The target is Hcp from Elioraea, a protein that forms the tube of the type VI secretion system. The sequence shown may cover only one domain.

Target sequence: MYPFYVRIVGARQGAFPGEAPSPHEGKLVGLAFELSSSVPDGSRGRAAARAVAGPVRFTRAWGAASPFLLAALATGETLTEVTFEFVRTTEEGIEAILQRVRLHGARVVGLRRVIGLDAQPASLLPLPPLEEVTLSCSGLDLEHVPTATTAMIGTGAAARRPGTRRGAAAPARPLRRR

The site is a largely nonpolar stretch of strands flanked by loops, addressed here by a helical minibinder of 68 residues.

Starting binder: GDEERKAEIRREAERIAAEAYEELGVPPSPDGPLDFPLRQVREAGSLRDAQRARTNMAGKIYLMRRRQ

Backbone model:
Amino acid sequence: MYPFYVRIVGARQGAFPGEAPSPHEGKLVGLAFELSSSVPDGSRGRAAARAVAGPVRFTRAWGAASPFLLAALATGETLTEVTFEFVRTTEEGIEAILQRVRLHGARVVGLRRVIGLDAQPASLLPLPPLEEVTLSCSGLDLEHVPTATTAMIGTGAAARRPGTRRGAAAPARPLRRR
Amino acid sequence: GDEERKAEIRREAERIAAEAYEELGVPPSPDGPLDFPLRQVREAGSLRDAQRARTNMAGKIYLMRRRQ
């Protein structure tokens, strides 16, 4: 499982404060991540369905950003940046970003906090207060950083180039251009 | 001092991680689910960073137990 960091910037509140150590100052540390993308299977045939960006969930321990997340939920604040960075440390001690997920049109739509489960003092391992953050988005980018390959999922996939129908075989032959 | 307290946190984290792996039936590995929080405890530059890494590790273990 890859470790990951999250950078969040709100349209109203600005950059959410982070707790990540150097060199990731200003980022939140994630403990769990869940993203699904699916073709809805309701009452219609499978061939007509279009993929949608599912909700994005991540879990973290409470920290300085917790009041910011609550305020964003309460006001419906648009998040102008939500960037997940999944990292790995090489044998040589160099940290590398392996995958990046950027959300577009994101909002906090759920905030589930687990506090009361540790009211029983019998545990040898104290459970920290945790929060599960649920985000909606209109779309997202996925990047595999080492190869610079990308994909986008979201409402209106053709909106990548307005006014252009998705053509089948537009050959993507390399053009020599400067 | 702070270095002694950081060393205590490292020892605690190592013990807790070993117990968690045994309980969950998952062999320890460099790419295991607790590898990242353990490394952050070991490499913390300040007491605050070590304490935060321990907190994150405890949270990770809790989440792993619920997935069982």

All structures and outcomes below come from computation, so they are plausible estimates rather than measurements. Each candidate makes replacements in the template, the best binder so far, and is compared with it.

Q: Binder Asp31, in a loop, forms a salt bridge with target Arg88, while Tyr62, in helix 3, rests on target Val114, Leu127 and Leu130. What does D31F + Y62F do?

A: Predicted affinity falls sharply, and the binder cannot be placed reliably. The loss of a charge and the loss of a hydroxyl could each contribute.

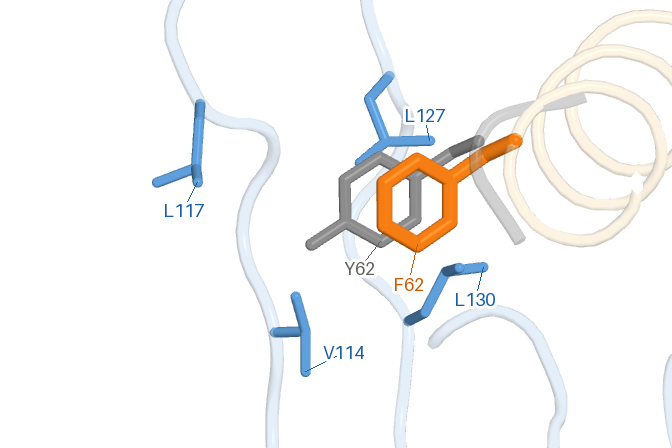
Y62F beside target Val114, Leu127 and Leu130, with the old side chain gray, the new one orange and target residues blue. The close-ups each come from a single predicted structure, whose polar contacts are dashed; the text counts only contacts that most of the models share.

Q: Next to Tyr62, binder Leu63 lies against target Leu31, Thr59 and Leu130. How does Y62N + L63A fare?

A: It is predicted to bind far more weakly, with no dependable pose. Shrinking both side chains probably leaves this nonpolar patch poorly covered.

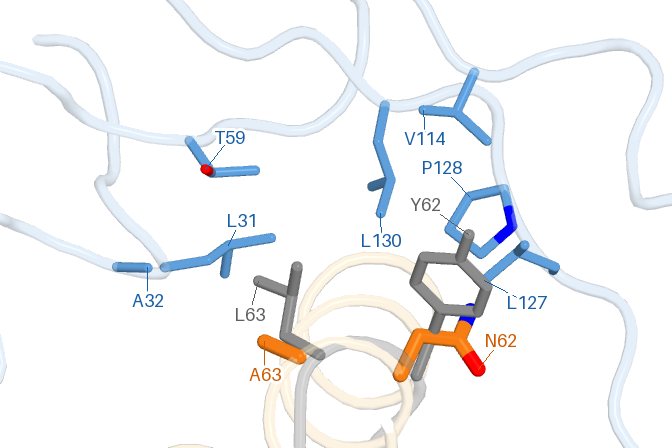
Y62N + L63A overlaid on the template's pose, near target Leu31, Thr59, Leu127 and Leu130.

Q: Arg52, in binder helix 3, pairs with target Glu19 and hydrogen bonds to the backbone of Ala61 and Trp62, close to the like-charged Arg60. What about R52N + Y62W, which also enlarges the ring facing target Leu127?

A: The pair is expected to hurt, and its placement is uncertain. Asparagine cannot form a salt bridge and tryptophan may fit awkwardly, but the effects cannot be separated.

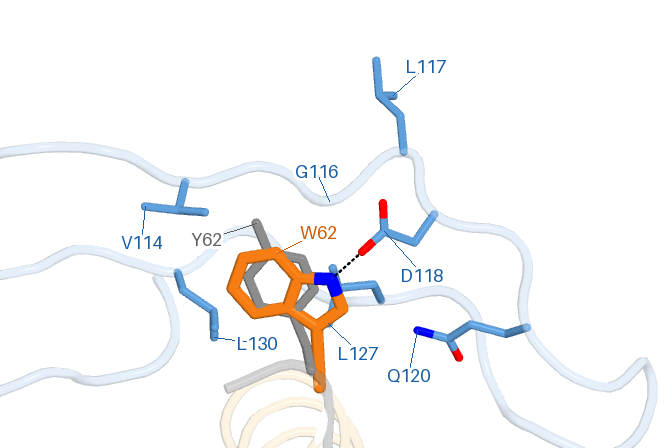
Y62W among target Val114, Leu127 and Leu130.

Q: What happens with D31N alone, at the binder residue paired with target Arg88?

A: Predicted affinity rises, and this becomes the template. Asn31 sits against target Arg88 and Thr89 and hydrogen bonds to the Thr89 backbone. Binder Arg39 also gains a hydrogen bond to Thr89, and Asn56 reaches target Val29. An amide can donate hydrogen bonds where a carboxylate cannot, which may outweigh the lost salt bridge.

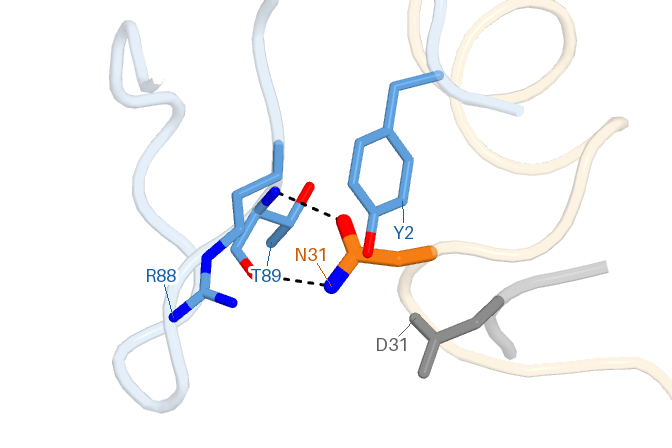
D31N beside target Tyr2, Arg88 and Thr89.

Q: Leu34, in binder helix 2, has no lasting target contact, while Arg52 pairs with target Glu19. What comes of L34M + R52N?

A: The modelled interface deteriorates. Met34 still finds no steady partner, and Asn52 only grazes Glu19. Binder Lys60 gains a backbone hydrogen bond to target Met1, but Ile16 leaves target Leu124. Losing the arginine's bonds is a plausible, unproven cause.

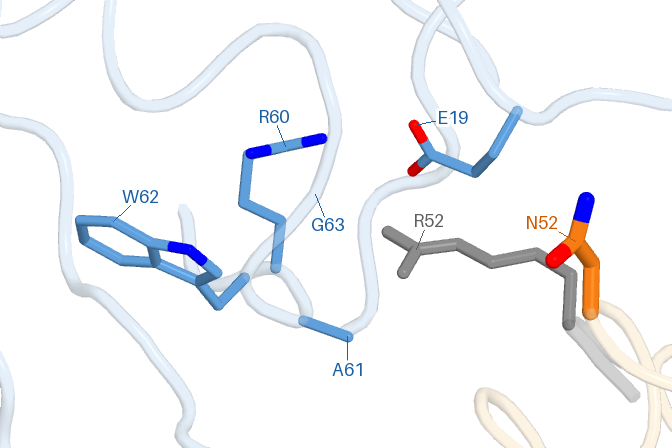
R52N near target Glu19, Arg60, Ala61 and Trp62.

Q: Phe36, in binder helix 2, covers target Pro3 and Val87. What is the effect of F36S?

A: This candidate is predicted to bind more weakly. Serine keeps Pro3 but misses Val87, and binder Ile16 loses target Leu124. The ring probably spans nonpolar surface that serine cannot.

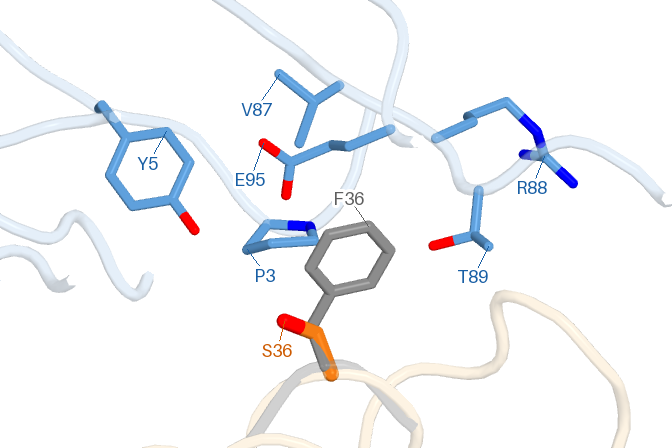
F36S beside target Pro3, Tyr5 and Val87.

Q: Arg39, also in binder helix 2, leans on target Thr89 and hydrogen bonds to it. How does R39E do?

A: Predicted affinity drops steeply, and no trustworthy pose emerges. Glutamate is shorter and cannot donate a hydrogen bond, and target Glu95 nearby may repel it.

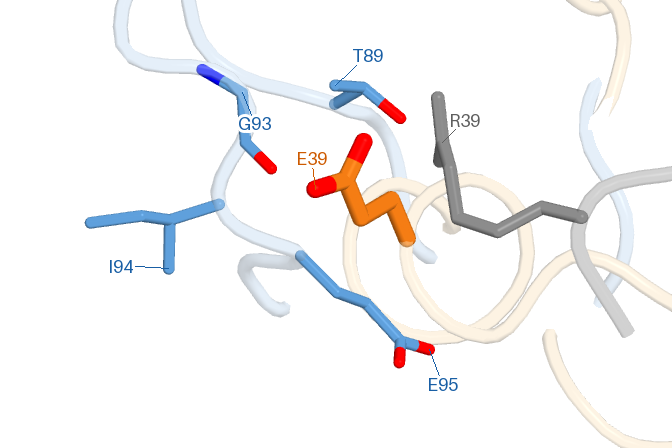
R39E overlaid on the template's pose, near target Thr89 and Glu95.

Q: In this template, binder Tyr62 contacts target Leu127 and Leu130. What follows from Y62S?

A: It is expected to hurt badly, leaving the binding mode unresolved. Serine retains a hydroxyl, so the ring's bulk and reach probably matter against these leucines.

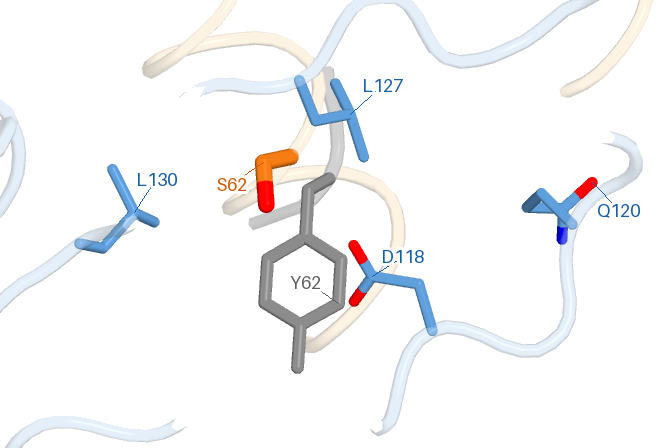
Y62S near target Leu127 and Leu130.

Q: Ala58, in binder helix 3, touches target Leu125 and Pro128, and Phe36 covers target Pro3 and Val87. What about F36S + A58Q?

A: Predicted affinity is about unchanged, so the template stays. Ser36 keeps only Pro3, Gln58 keeps only Pro128, and binder Arg54 loses Leu125. Since F36S alone is unfavorable, A58Q seems to compensate, though the contacts do not show how.

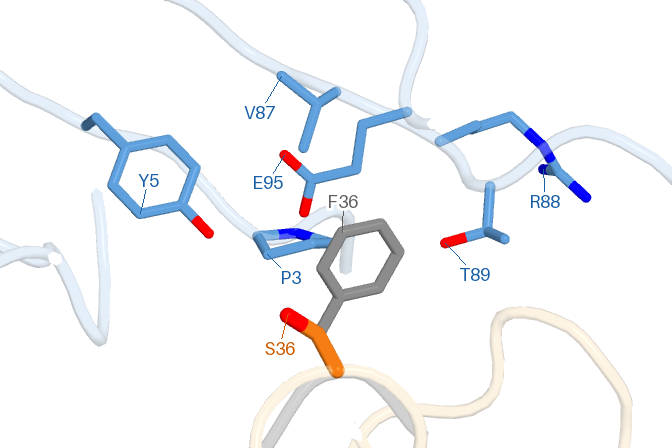
F36S with target Pro3, Tyr5 and Val87.

Q: What does R39Y do to the binder position that hydrogen bonds to target Thr89?

A: The modelled interface deteriorates severely, with no credible placement. Tyrosine can donate a hydrogen bond, but may lack the flexibility or charge that suits this spot.

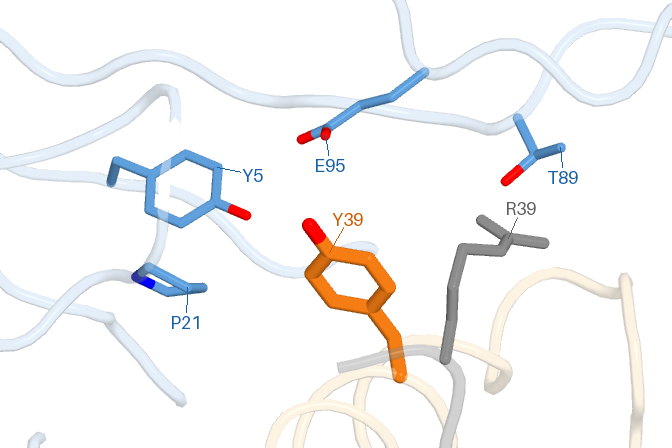
R39Y overlaid on the template's pose, near target Thr89 and Glu95.

Q: Ile16, in binder helix 1, meets target Leu124 and Leu125, while Leu63 meets target Leu31 and Thr59. How does I16F + L63Q fare?

A: Much weaker binding is predicted, and the pose is unreliable. Phenylalanine may crowd the target loop, or glutamine may be too polar for its surroundings.

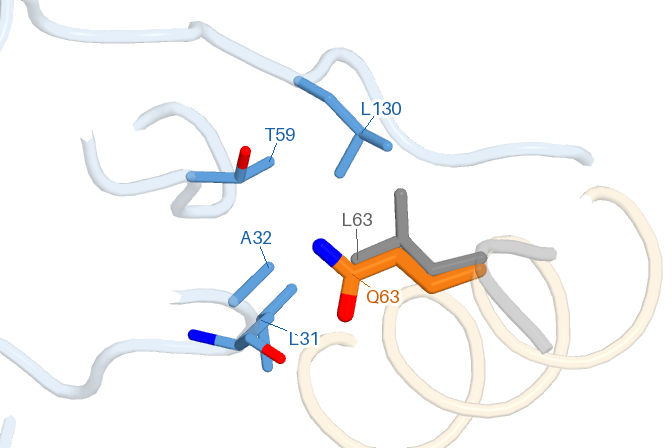
L63Q overlaid on the template's pose, near target Leu31, Thr59 and Leu130.

Q: Asp49, in binder helix 3, just brushes target Pro21. What happens with D49L?

A: Predicted affinity falls a long way, and the binder finds no convincing position. So light a contact does not explain this. Aspartate near the start of a helix may support the binder's own structure.

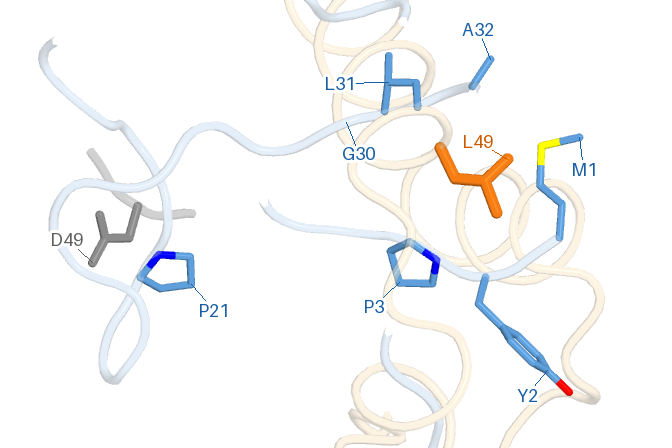
D49L overlaid on the template's pose, near target Pro3 and Pro21.

Q: Glu19, in binder helix 1, grazes target Leu124, and Arg39 bonds to target Thr89. What about the charge reversals E19K + R39E?

A: They are expected to hurt greatly, and the complex is poorly defined. R39E does as much alone, so little can be learned about Lys19.

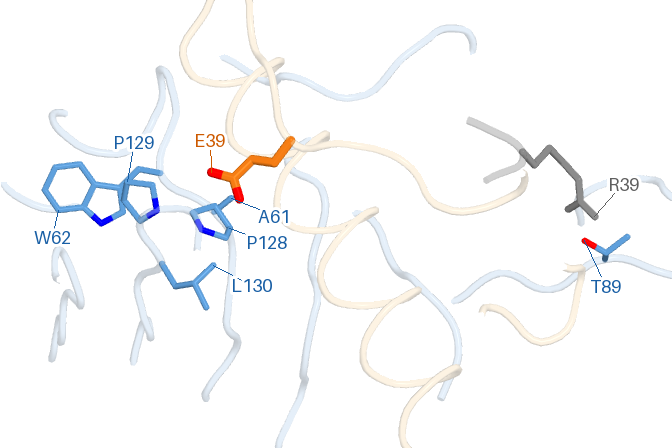
R39E overlaid on the template's pose, with target Thr89 among the residues drawn.

Q: Binder Arg39 contacts target Thr89, and Leu63 contacts target Leu31 and Thr59. How does R39K + L63V perform?

A: This candidate is predicted to bind much more weakly and has no secure pose. Both replacements are conservative, but lysine lacks arginine's hydrogen-bonding geometry, and valine is shorter than leucine and less suited to helices. Either could be responsible.

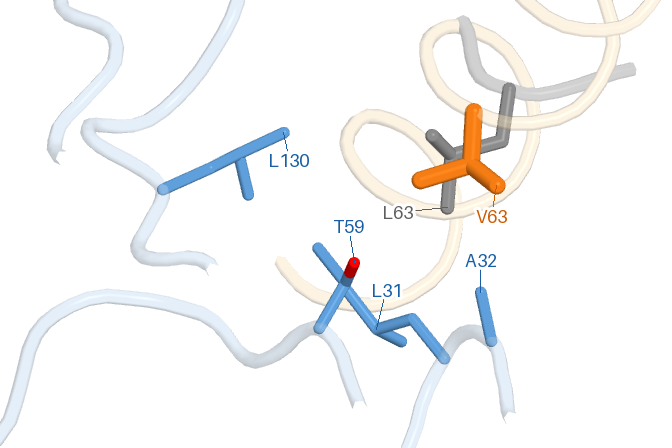
L63V beside target Leu31, Ala32, Thr59 and Leu130.

Q: Arg15, in binder helix 1, makes no consistent target contact, while Arg52 bonds to target Glu19, Ala61 and Trp62. What does R15Q + R52A do?

A: Predicted affinity plunges, and the placement is doubtful. Alanine can make none of those side-chain bonds, although an indirect effect of Gln15 remains possible.

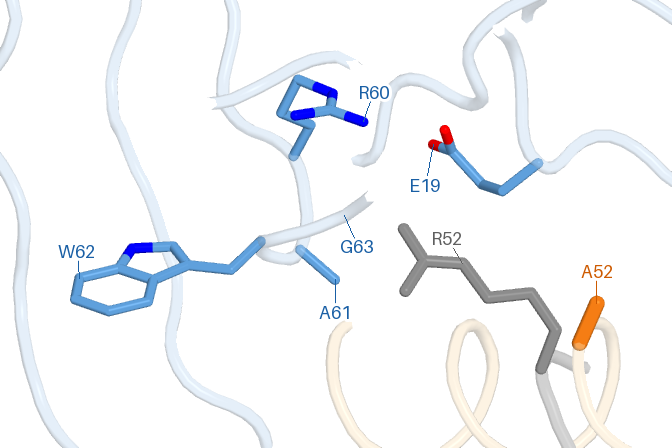
R52A near target Glu19, Arg60, Ala61 and Trp62.

Q: In binder helix 3, Gly59 lightly touches target Leu31, Pro128 and Leu130, and Arg65 skims target Gln120. What comes of G59F + R65Y?

A: The modelled interface deteriorates drastically, without a reliable arrangement. Glycine may let the helix approach more closely than a ring allows, but Tyr65 could share the blame.

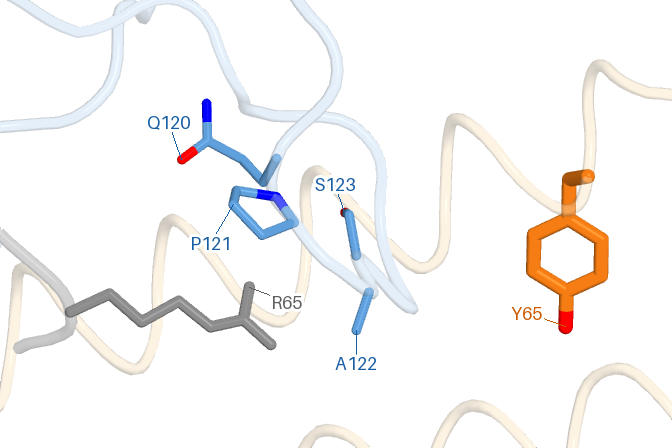
R65Y overlaid on the template's pose, near target Gln120 and Pro121.

Q: Binder Ala58 touches target Leu125 and Pro128, and Lys60 hydrogen bonds to the backbone of target Leu31. How does A58Q + K60Q fare?

A: It is predicted to bind more tightly and becomes the template. Gln58 rests on Pro128, while Gln60 keeps the backbone bond and also packs against Leu31. Binder Ile16, Arg54 and Asn56 lose target Leu124, Leu125 and Val29, respectively. Neutral glutamines may suit this nonpolar surface while still offering hydrogen bonds, but neither is tested alone.

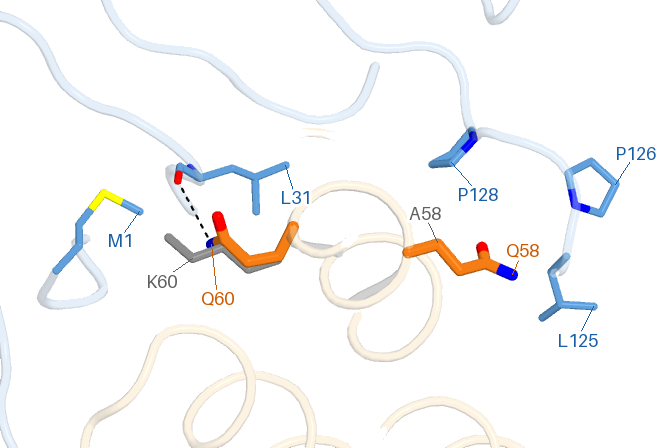
A58Q + K60Q with target Leu31, Leu125 and Pro128.

Q: Pro37, in binder helix 2, has no steady target partner. Arg52 lies against target Glu19 and Ala61, with its salt bridge and backbone bonds intact. What about P37F + R52N?

A: Predicted affinity rises, and both replacements are kept. Phe37 nestles against target Pro3, Val29 and Leu31, and Asn52 retains packing against Glu19. Binder Phe36, Asp49 and Asn56 gain target Tyr2, Pro21 and Val29, respectively, while Asn31 leaves Arg88 and Gln60 loses its bond to Leu31. The new ring plausibly drives the gain, since earlier candidates with R52N fare worse, but it is never isolated.

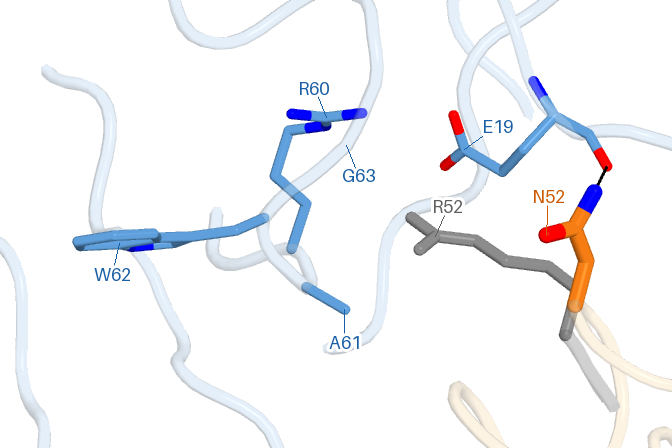
R52N beside target Glu19, Arg60, Ala61 and Trp62.

The best design overall carries D31N + P37F + R52N + A58Q + K60Q. It is predicted to bind far more tightly than the start, with a confidently modelled interface.

Final binder: GDEERKAEIRREAERIAAEAYEELGVPPSPNGPLDFFLRQVREAGSLRDAQNARTNMQGQIYLMRRRQ

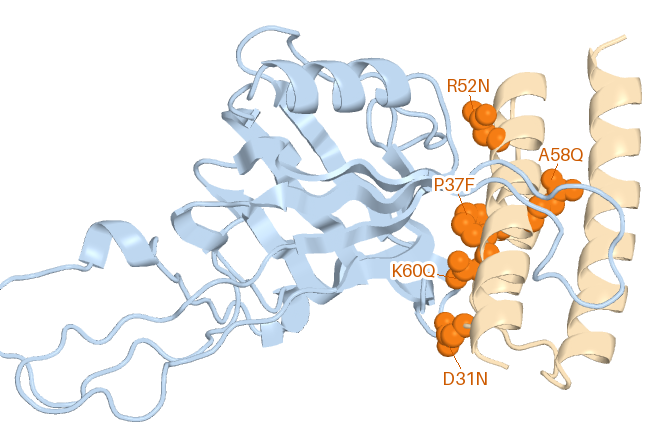
The final complex, with the target pale blue, the binder pale orange and side chains that differ from the start as orange spheres.

The predictions favor nonpolar coverage from binder helices 2 and 3. Phe36 and Phe37, joined by Pro33, cover the target's N-terminal residues and neighboring Val29, Leu31 and Val87. Binder Tyr62 lies on target Leu127 and Leu130, and Leu63 on target Leu31, Thr59 and Leu130.

Around this core, the favored side chains are polar. Binder Arg39 hydrogen bonds to target Thr89, Gln40 to Tyr5, and Gln60 to the Met1 backbone. Asparagine is preferred over aspartate at binder position 31, Gln58 fits beside target Pro128, and the salt bridge from position 52 appears dispensable in the design with Phe37.

The predictions argue against serine at binder positions 36 or 62, glutamate or tyrosine at 39, and leucine at 49. Replacing Leu63 or adding bulk at Gly59 also looks risky, though that evidence comes only from paired replacements.